The starting design was a nanobody of 116 residues, set against a transposase zinc-ribbon domain-containing protein from Alphaproteobacteria. Its CDR2 and CDR3 loops made most of the contact. All structures and binding effects described here were computed from models, and none was measured.

Target sequence: MAADLSNPIFHDETAAREWVEARVWPNGPVCPHCKEQNRATLMQGKTTRAGLYQCNACRQPFTVTVGTLYERSKVPLHTWLAVTFLMMSSKNGMSALQISHMIGRPYKTVWFLCHRIRESIRDNAATPLRPELAS

Starting nanobody: EVQLVESGGGLVQAGGSLGLSCSASGLIFSTVVMGWYRQAPGKQREFVARIFLNDDTDYADTVKGRFTISRDNAKNTVYLQMNSLKPEDTAVYYCSSTDLLFWYYWGQGTLVTVSS

Folding the sequences together gives this model.
Amino acid sequence: MAADLSNPIFHDETAAREWVEARVWPNGPVCPHCKEQNRATLMQGKTTRAGLYQCNACRQPFTVTVGTLYERSKVPLHTWLAVTFLMMSSKNGMSALQISHMIGRPYKTVWFLCHRIRESIRDNAATPLRPELAS
Amino acid sequence: EVQLVESGGGLVQAGGSLGLSCSASGLIFSTVVMGWYRQAPGKQREFVARIFLNDDTDYADTVKGRFTISRDNAKNTVYLQMNSLKPEDTAVYYCSSTDLLFWYYWGQGTLVTVSS
């Protein structure tokens, strides 16, 4: 069975961001700096990057990626999700070269993403978690 | 909202067989790793089986050769066929999924009792 990348979250940045927001913030945005829930305004200026919120309590801007492995990455969120999906596709995973060929991104970029993702998996491997927010 | 609902639990004699199923909703079934865990009274929840997106499978050593995990993507359902059951297989069996953010979701569980 071949991996299926047709889902928009793997190639449409808006779809990817909305998917992540729905999982991380099921009850609306939570400021990562002051932890206030639903006290943020989505910024909509002409030059404002998509998904940027302003916290109404502490006044700091944020996206859903702050405090995640995606933070400060120049790689689109949909590319991160696609690489993760391919790595989870089999028990032994795919090589960075195989993934690079499938998604059309440079090998060095994909190798770096795989490294970061494996670190995240290792952190979760010892104990299954039940996230209260994701129910 | 993600929901996982197990069914098929019950009482069975040692050496018997039982099939469990788990219906999933609120998730994109083709993007999650599905699995089964179990918890016997007074014990920690333990891994039983999981199935990857390419249908690769992984099993706990204690169930290899006796249990088979499978799935039907069209029905958003994962199955656990349990053969040659032993009293030590008695537990509440939980369906699980792991998403692209490495979050785990759990069902309410279904009780399997294996009598000697």

Residues are numbered sequentially along each chain, without an antibody numbering scheme. In the binder's CDR3, L100 lay against target F10, W19, T84 and F85, L101 against target W19, R23 and Y70, and F102 against target T84, I117, S120 and I121. CDR2 followed the end of a target helix into a loop, from F85 to K91, combining side-chain packing with hydrogen bonds to the backbone. In CDR1, V33 touched target M88. Each round introduced substitutions into the best binder so far, called the parent.

In the first round, putting D58S into the binder left predicted affinity about where it was. The CDR2 aspartate had formed a salt bridge with target K91, whereas serine made no lasting contact. The ion pair apparently contributed little, as often happens where water competes for both charges. The parent was kept.

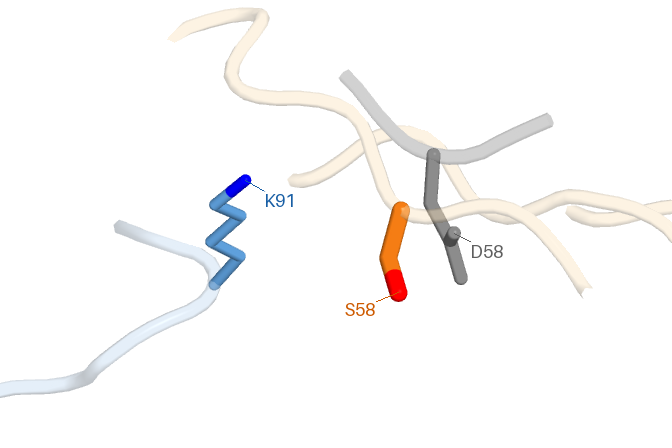
D58S beside target K91, with the old side chain in gray, the new one in orange and target residues in blue. Here and below, any dashes link polar atoms that lie close in one sampled model; the discussion ignores those that don't recur across predictions.

With I28Y/L100I, predicted affinity fell, and the pair was dropped. Binder I28 had only grazed target N7 and W19, while L100 had sat among target F10, W19, T84 and F85. The variant could not be placed reliably. Isoleucine branches closer to the backbone than leucine and may have fitted that hydrophobic site poorly, but the larger tyrosine could also have been responsible.

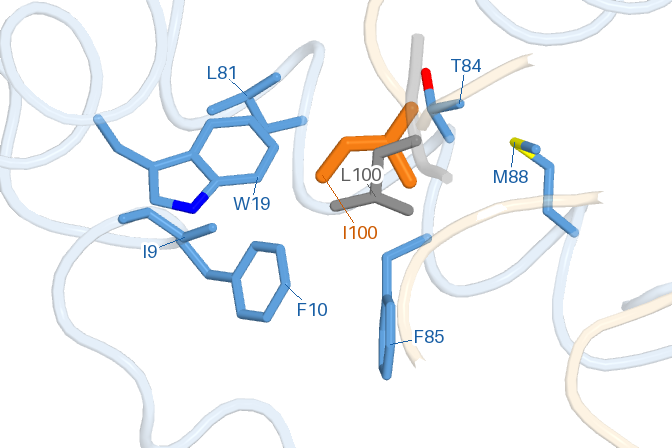
L100I among target F10, W19, T84 and F85.

The binder was next altered by D55G/Y104R, and its modelled grip tightened. Position 55 had no persistent target contact as either residue. In CDR3, Y104 had brushed target R130, whereas arginine hydrogen-bonded to the backbone of target N124 and A125 and rested against T127. Its long side chain and hydrogen-bond donors suit exposed backbone carbonyls, which offers a plausible explanation, although the glycine may have helped indirectly. This variant became the parent.

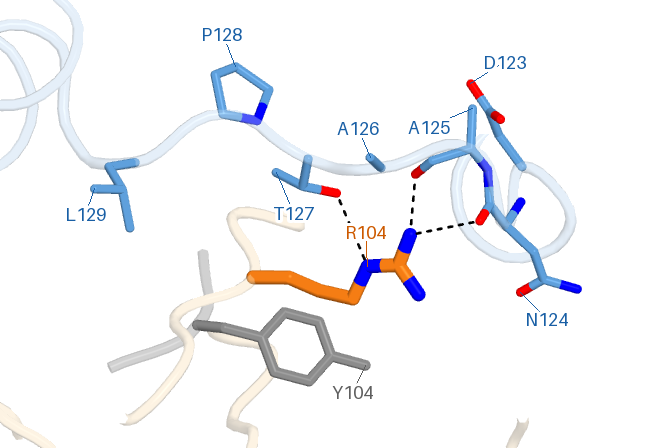
Y104R alongside target N124, A125 and T127.

Upon D58E/L101D, the complex was predicted to form less readily. Binder D58 had touched target K91, and L101 had covered target W19, V20 and Y70. No trustworthy pose emerged. A short, charged side chain is costly to hold against such a nonpolar surface, so D101 was the likelier cause, though it was not tested alone. Neither change was kept.

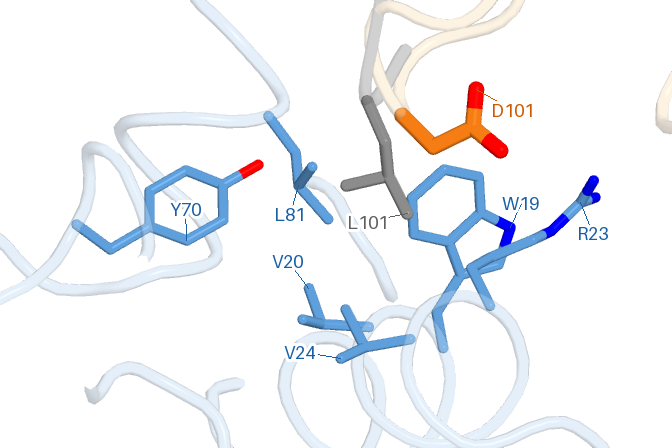
L101D near target W19, V20 and Y70.

The binder bearing I28L/L101N underperformed the parent in the predictions and was set aside. Binder I28 had lightly touched target W19, and L101 had again lain on W19, V20 and Y70, but the variant's position was uncertain. Asparagine carries no charge, so short reach might have been a problem it shared with aspartate. An effect of I28L could not be excluded.

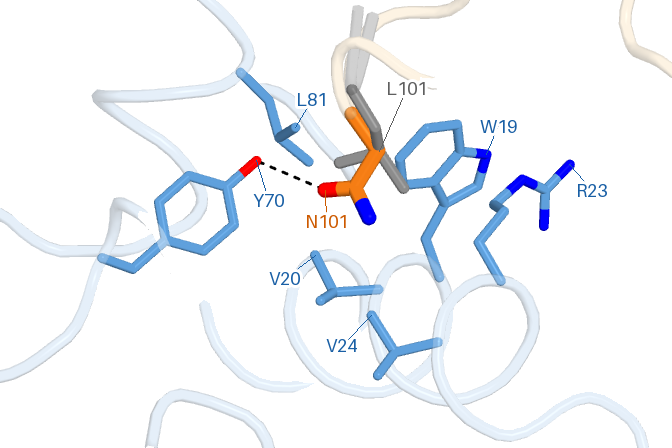
L101N near target W19, V20 and Y70.

For S30T/L100R, predicted binding deteriorated sharply, and the parent stood. Binder S30 had only skimmed target F85, while L100 had occupied the site lined by F10, W19, T84 and F85. The model found no dependable arrangement. Bringing a long, charged side chain into that site probably cost more than the methyl group added at position 30.

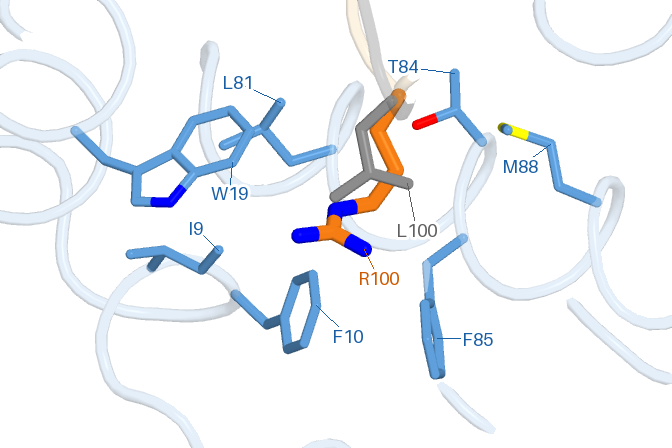
L100R among target F10, W19, T84 and F85.

When F52D/L53Y was put into the binder, predicted affinity dropped. The binder's F52 ring had rested on target S90 and K91, and L53 on target F85, M88 and S89. With no reliable pose, loss of the ring could not be distinguished from crowding by the tyrosine. Both substitutions were discarded.

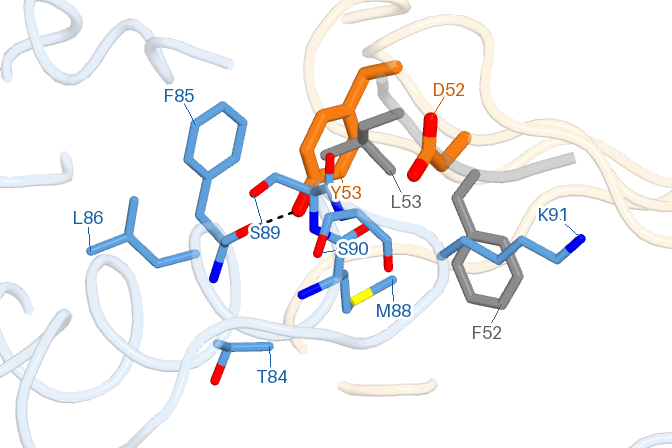
F52D/L53Y along target F85, M88, S89, S90 and K91.

With D99R, predicted affinity fell steeply, and the change was rejected. Binder D99 had made only glancing contact with target R23 and M88, yet its replacement left the pose unresolved. Such slight contacts did not explain so large a loss. Arginine might have been repelled by target R23, or the aspartate might have helped to shape CDR3.

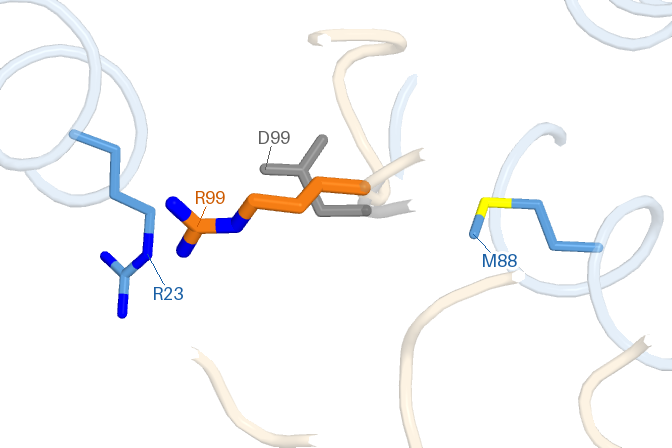
D99R near target R23 and M88.

The binder was then altered by T98A/W103M, and its modelled grip stayed much the same. Position 98 grazed target M88 before and after. Binder W103 had lain against target R23, V24 and P131, while methionine met target L133 instead. One packing contact may have compensated for the others, suggesting that the large ring was dispensable. The parent was retained.

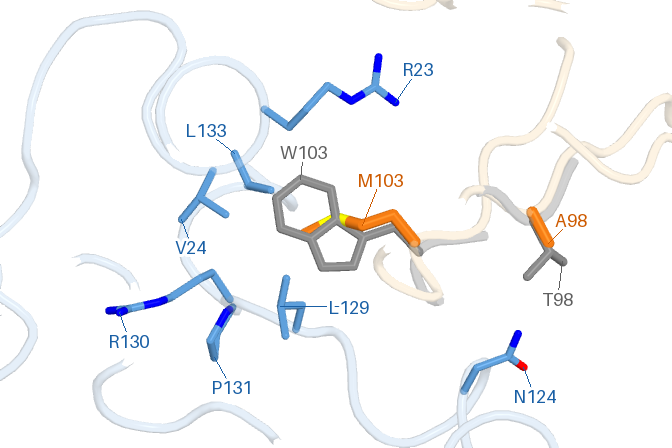
T98A/W103M with target R23, V24, P131 and L133.

Upon W103R, the complex was predicted to form more readily. Arginine gave up the tryptophan's packing against target R23, V24 and P131 and made only light contact with R23, V24 and T127. Elsewhere, the backbone of binder G26 gained a hydrogen bond to target R23. The benefit may therefore have been indirect, with removal of the ring letting CDR1 approach, although methionine in the previous pair had brought no comparable gain. W103R was carried forward.

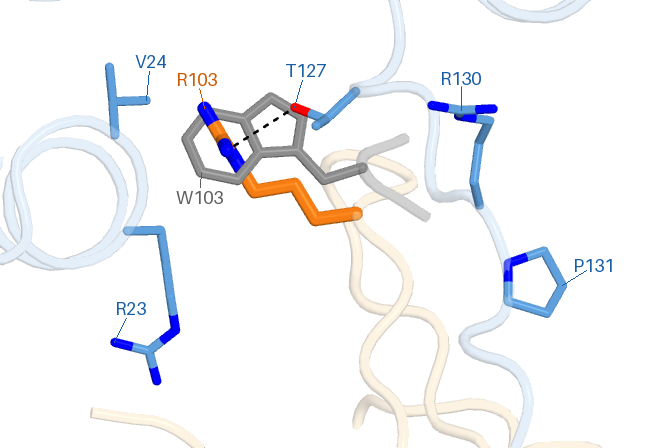
W103R near target R23, V24, T127 and P131.

The binder bearing L27A was predicted to bind less well than the parent and was not kept. Both leucine and alanine merely brushed target R23, but the pose shifted. Binder F29, S30 and V32 gained contacts with target N7, W19 and M88, respectively, while the G26 hydrogen bond to target R23 was lost, along with the packing of T31 on target F85 and L53 on target M88. The leucine probably helped to hold CDR1 in position.

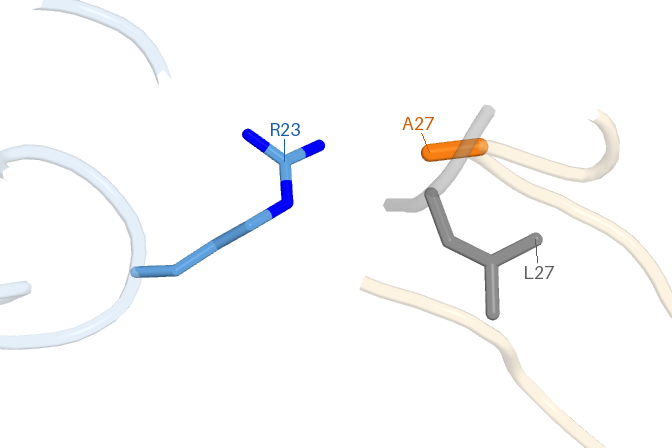
L27A beside target R23.

For I28N/L100V, predicted binding weakened, and the parent remained. Position 28 lost its hold on target W19. Valine at 100 kept target W19, T84 and F85, adding M88 and a backbone hydrogen bond to Y70, but no longer reached F10. The binder shifted, gaining CDR2 contacts with target M88 and an F102 contact with target L69. It also lost the G26 and L101 contacts with target R23 and the F102 contact with target I121. Either substitution could have driven this unfavorable exchange.

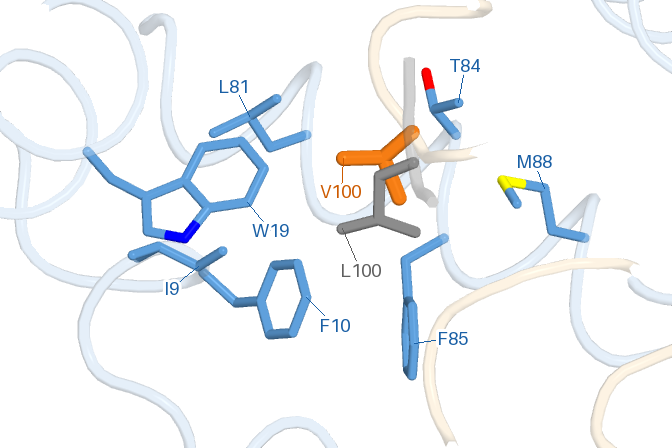
L100V among target F10, W19, T84, F85 and M88.

Putting L53D/T57I into the binder raised predicted affinity, and this variant became the parent. Binder L53 had lain against target F85, M88 and S89, with a backbone hydrogen bond to S89, while aspartate only grazed F85 and S89. Position 57 stayed in faint contact with target K91, and binder F52 gained packing against target S89. These contacts did not readily account for the improvement, and neither substitution could be credited alone.

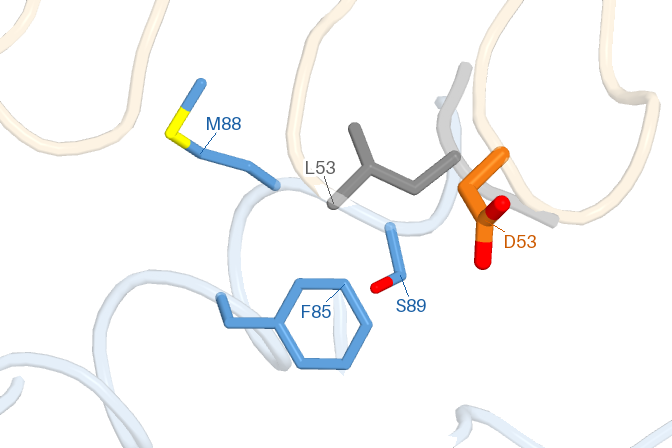
L53D near target F85, M88 and S89.

With N54D, predicted affinity fell heavily, and the change was dropped. Binder N54 had touched target M1, S89 and S90 and shared a backbone hydrogen bond with S89. The variant adopted a different pose, in which D54 formed a salt bridge with target R118. A further negative charge beside binder D53 and D56 may have disfavored the original arrangement, and the new ion pair did not make up for it.

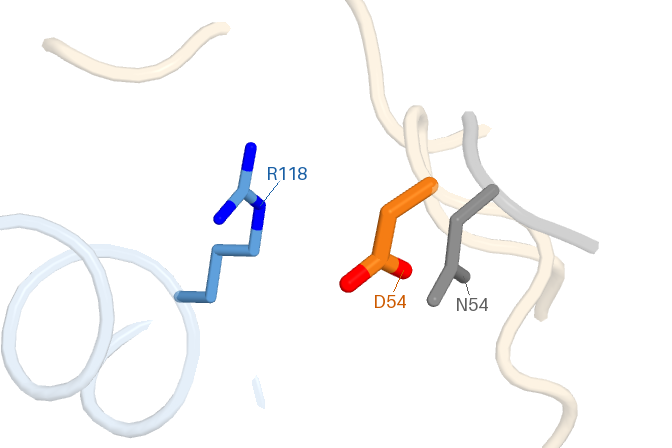
N54D with target R118, the old binder being laid onto the new pose.

The binder was altered by G26R/D58I, and its modelled grip loosened greatly. The parent's backbone hydrogen bond from G26 to target R23 and its salt bridge from D58 to target K91 could not be followed, because the variant had no credible pose. Since D58S had been tolerated, loss of the salt bridge alone was an unlikely cause. Arginine near target R23, loss of glycine's flexibility or a poor fit of isoleucine could each have contributed. The pair was rejected.

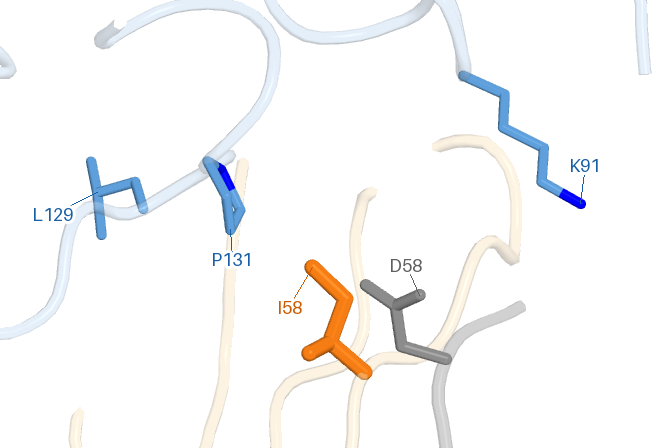
D58I near target K91, L129 and P131.

Upon D53M, the complex was predicted to form more readily, and the variant replaced the parent. Where aspartate had hardly reached target F85 and S89, methionine lay against F85, M88 and S89 and restored the backbone hydrogen bond with S89. The pose shifted, and binder R103 gained a hydrogen bond to the backbone of target R23. A flexible, nonpolar side chain appeared to suit this helix end better than a carboxylate, although methionine was never compared directly with leucine.

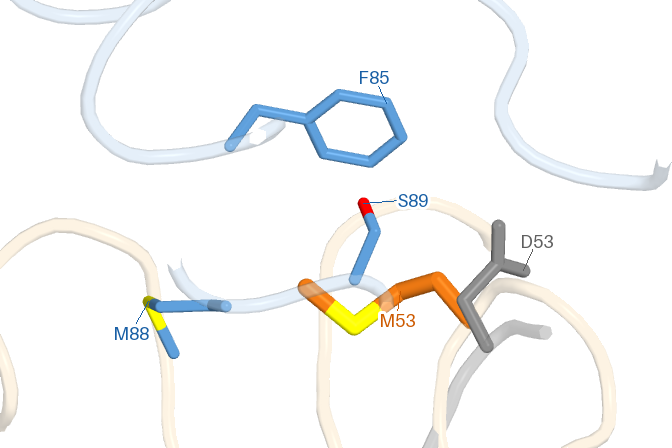
D53M against target F85, M88 and S89.

The binder bearing L101Q performed like the parent in the predictions and was not adopted. Leucine had contacted target W19, R23 and Y70, whereas glutamine kept only W19. Position 101 thus tolerated a polar residue. Glutamine's extra methylene may have let it cover the tryptophan better than aspartate or asparagine could, though those had been tried in pairs and in an earlier parent.

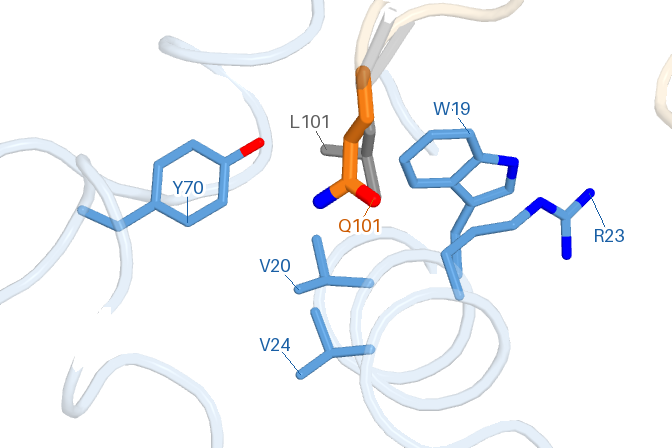
L101Q near target W19, R23 and Y70.

For D56R/L100F, predicted binding deteriorated severely, and the parent was kept. Binder D56 had lain against target S90 and K91 and hydrogen-bonded to the K91 backbone, while L100 had filled its usual hydrophobic site. The variant could not be positioned with confidence. Arginine would put a like charge beside target K91, and phenylalanine might overfill the leucine's site, so either could have caused the loss.

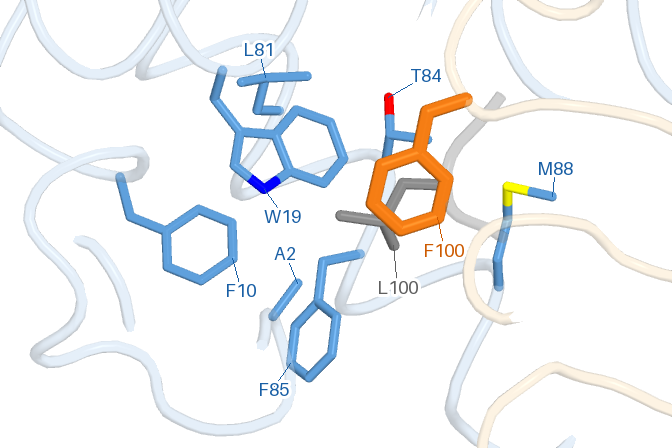
L100F among target F10, W19, T84 and F85.

The best design overall came from the D53M round and carried L53M/D55G/T57I/W103R/Y104R relative to the start. It was predicted to bind far better than the starting nanobody, and its interface was modelled with confidence. The contacts first seen for binder R104 were no longer among its main interactions, and binder R50 lay close to the like charge of target R130.

Final nanobody: EVQLVESGGGLVQAGGSLGLSCSASGLIFSTVVMGWYRQAPGKQREFVARIFMNGDIDYADTVKGRFTISRDNAKNTVYLQMNSLKPEDTAVYYCSSTDLLFRRYWGQGTLVTVSS

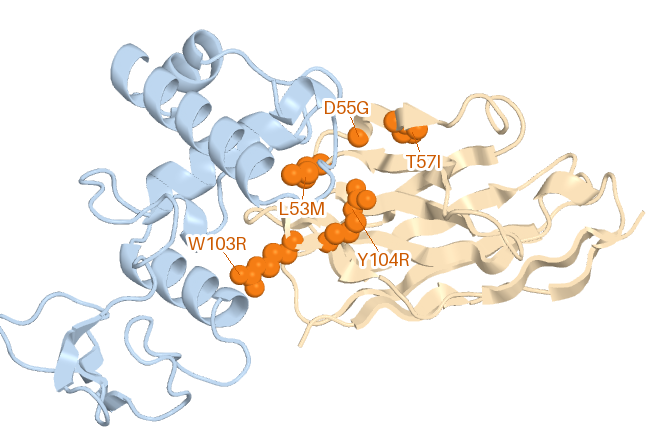
The final complex, with the target in pale blue, the binder in pale orange and the side chains that differ from the start as orange spheres.

Taken together, the predictions favored a hydrophobic CDR3 against the target's helices. Leucine at binder position 100 filled the site formed by target F10, W19, T84 and F85, and every replacement fared worse, though each came with a second substitution. Binder F102, never varied, covered target T84, M88, I117, I121 and L133. Position 101 accepted leucine or glutamine against target W19, and arginine was preferred to tryptophan at 103.

Along target F85 to K91, the predictions favored methionine over aspartate at binder position 53 and a neutral asparagine at 54, both making backbone hydrogen bonds with target S89. F52 and D56 flanked them, while the salt bridge from D58 appeared optional. In CDR1, the favored design kept G26 beside target R23, L27 as a likely support and I28 against target W19. The changes to avoid most clearly were D99R, N54D and L27A, each of which weakened predicted binding on its own. Paired results also argued, less firmly, against short polar residues at 101 and arginine at 26, 56 or 100.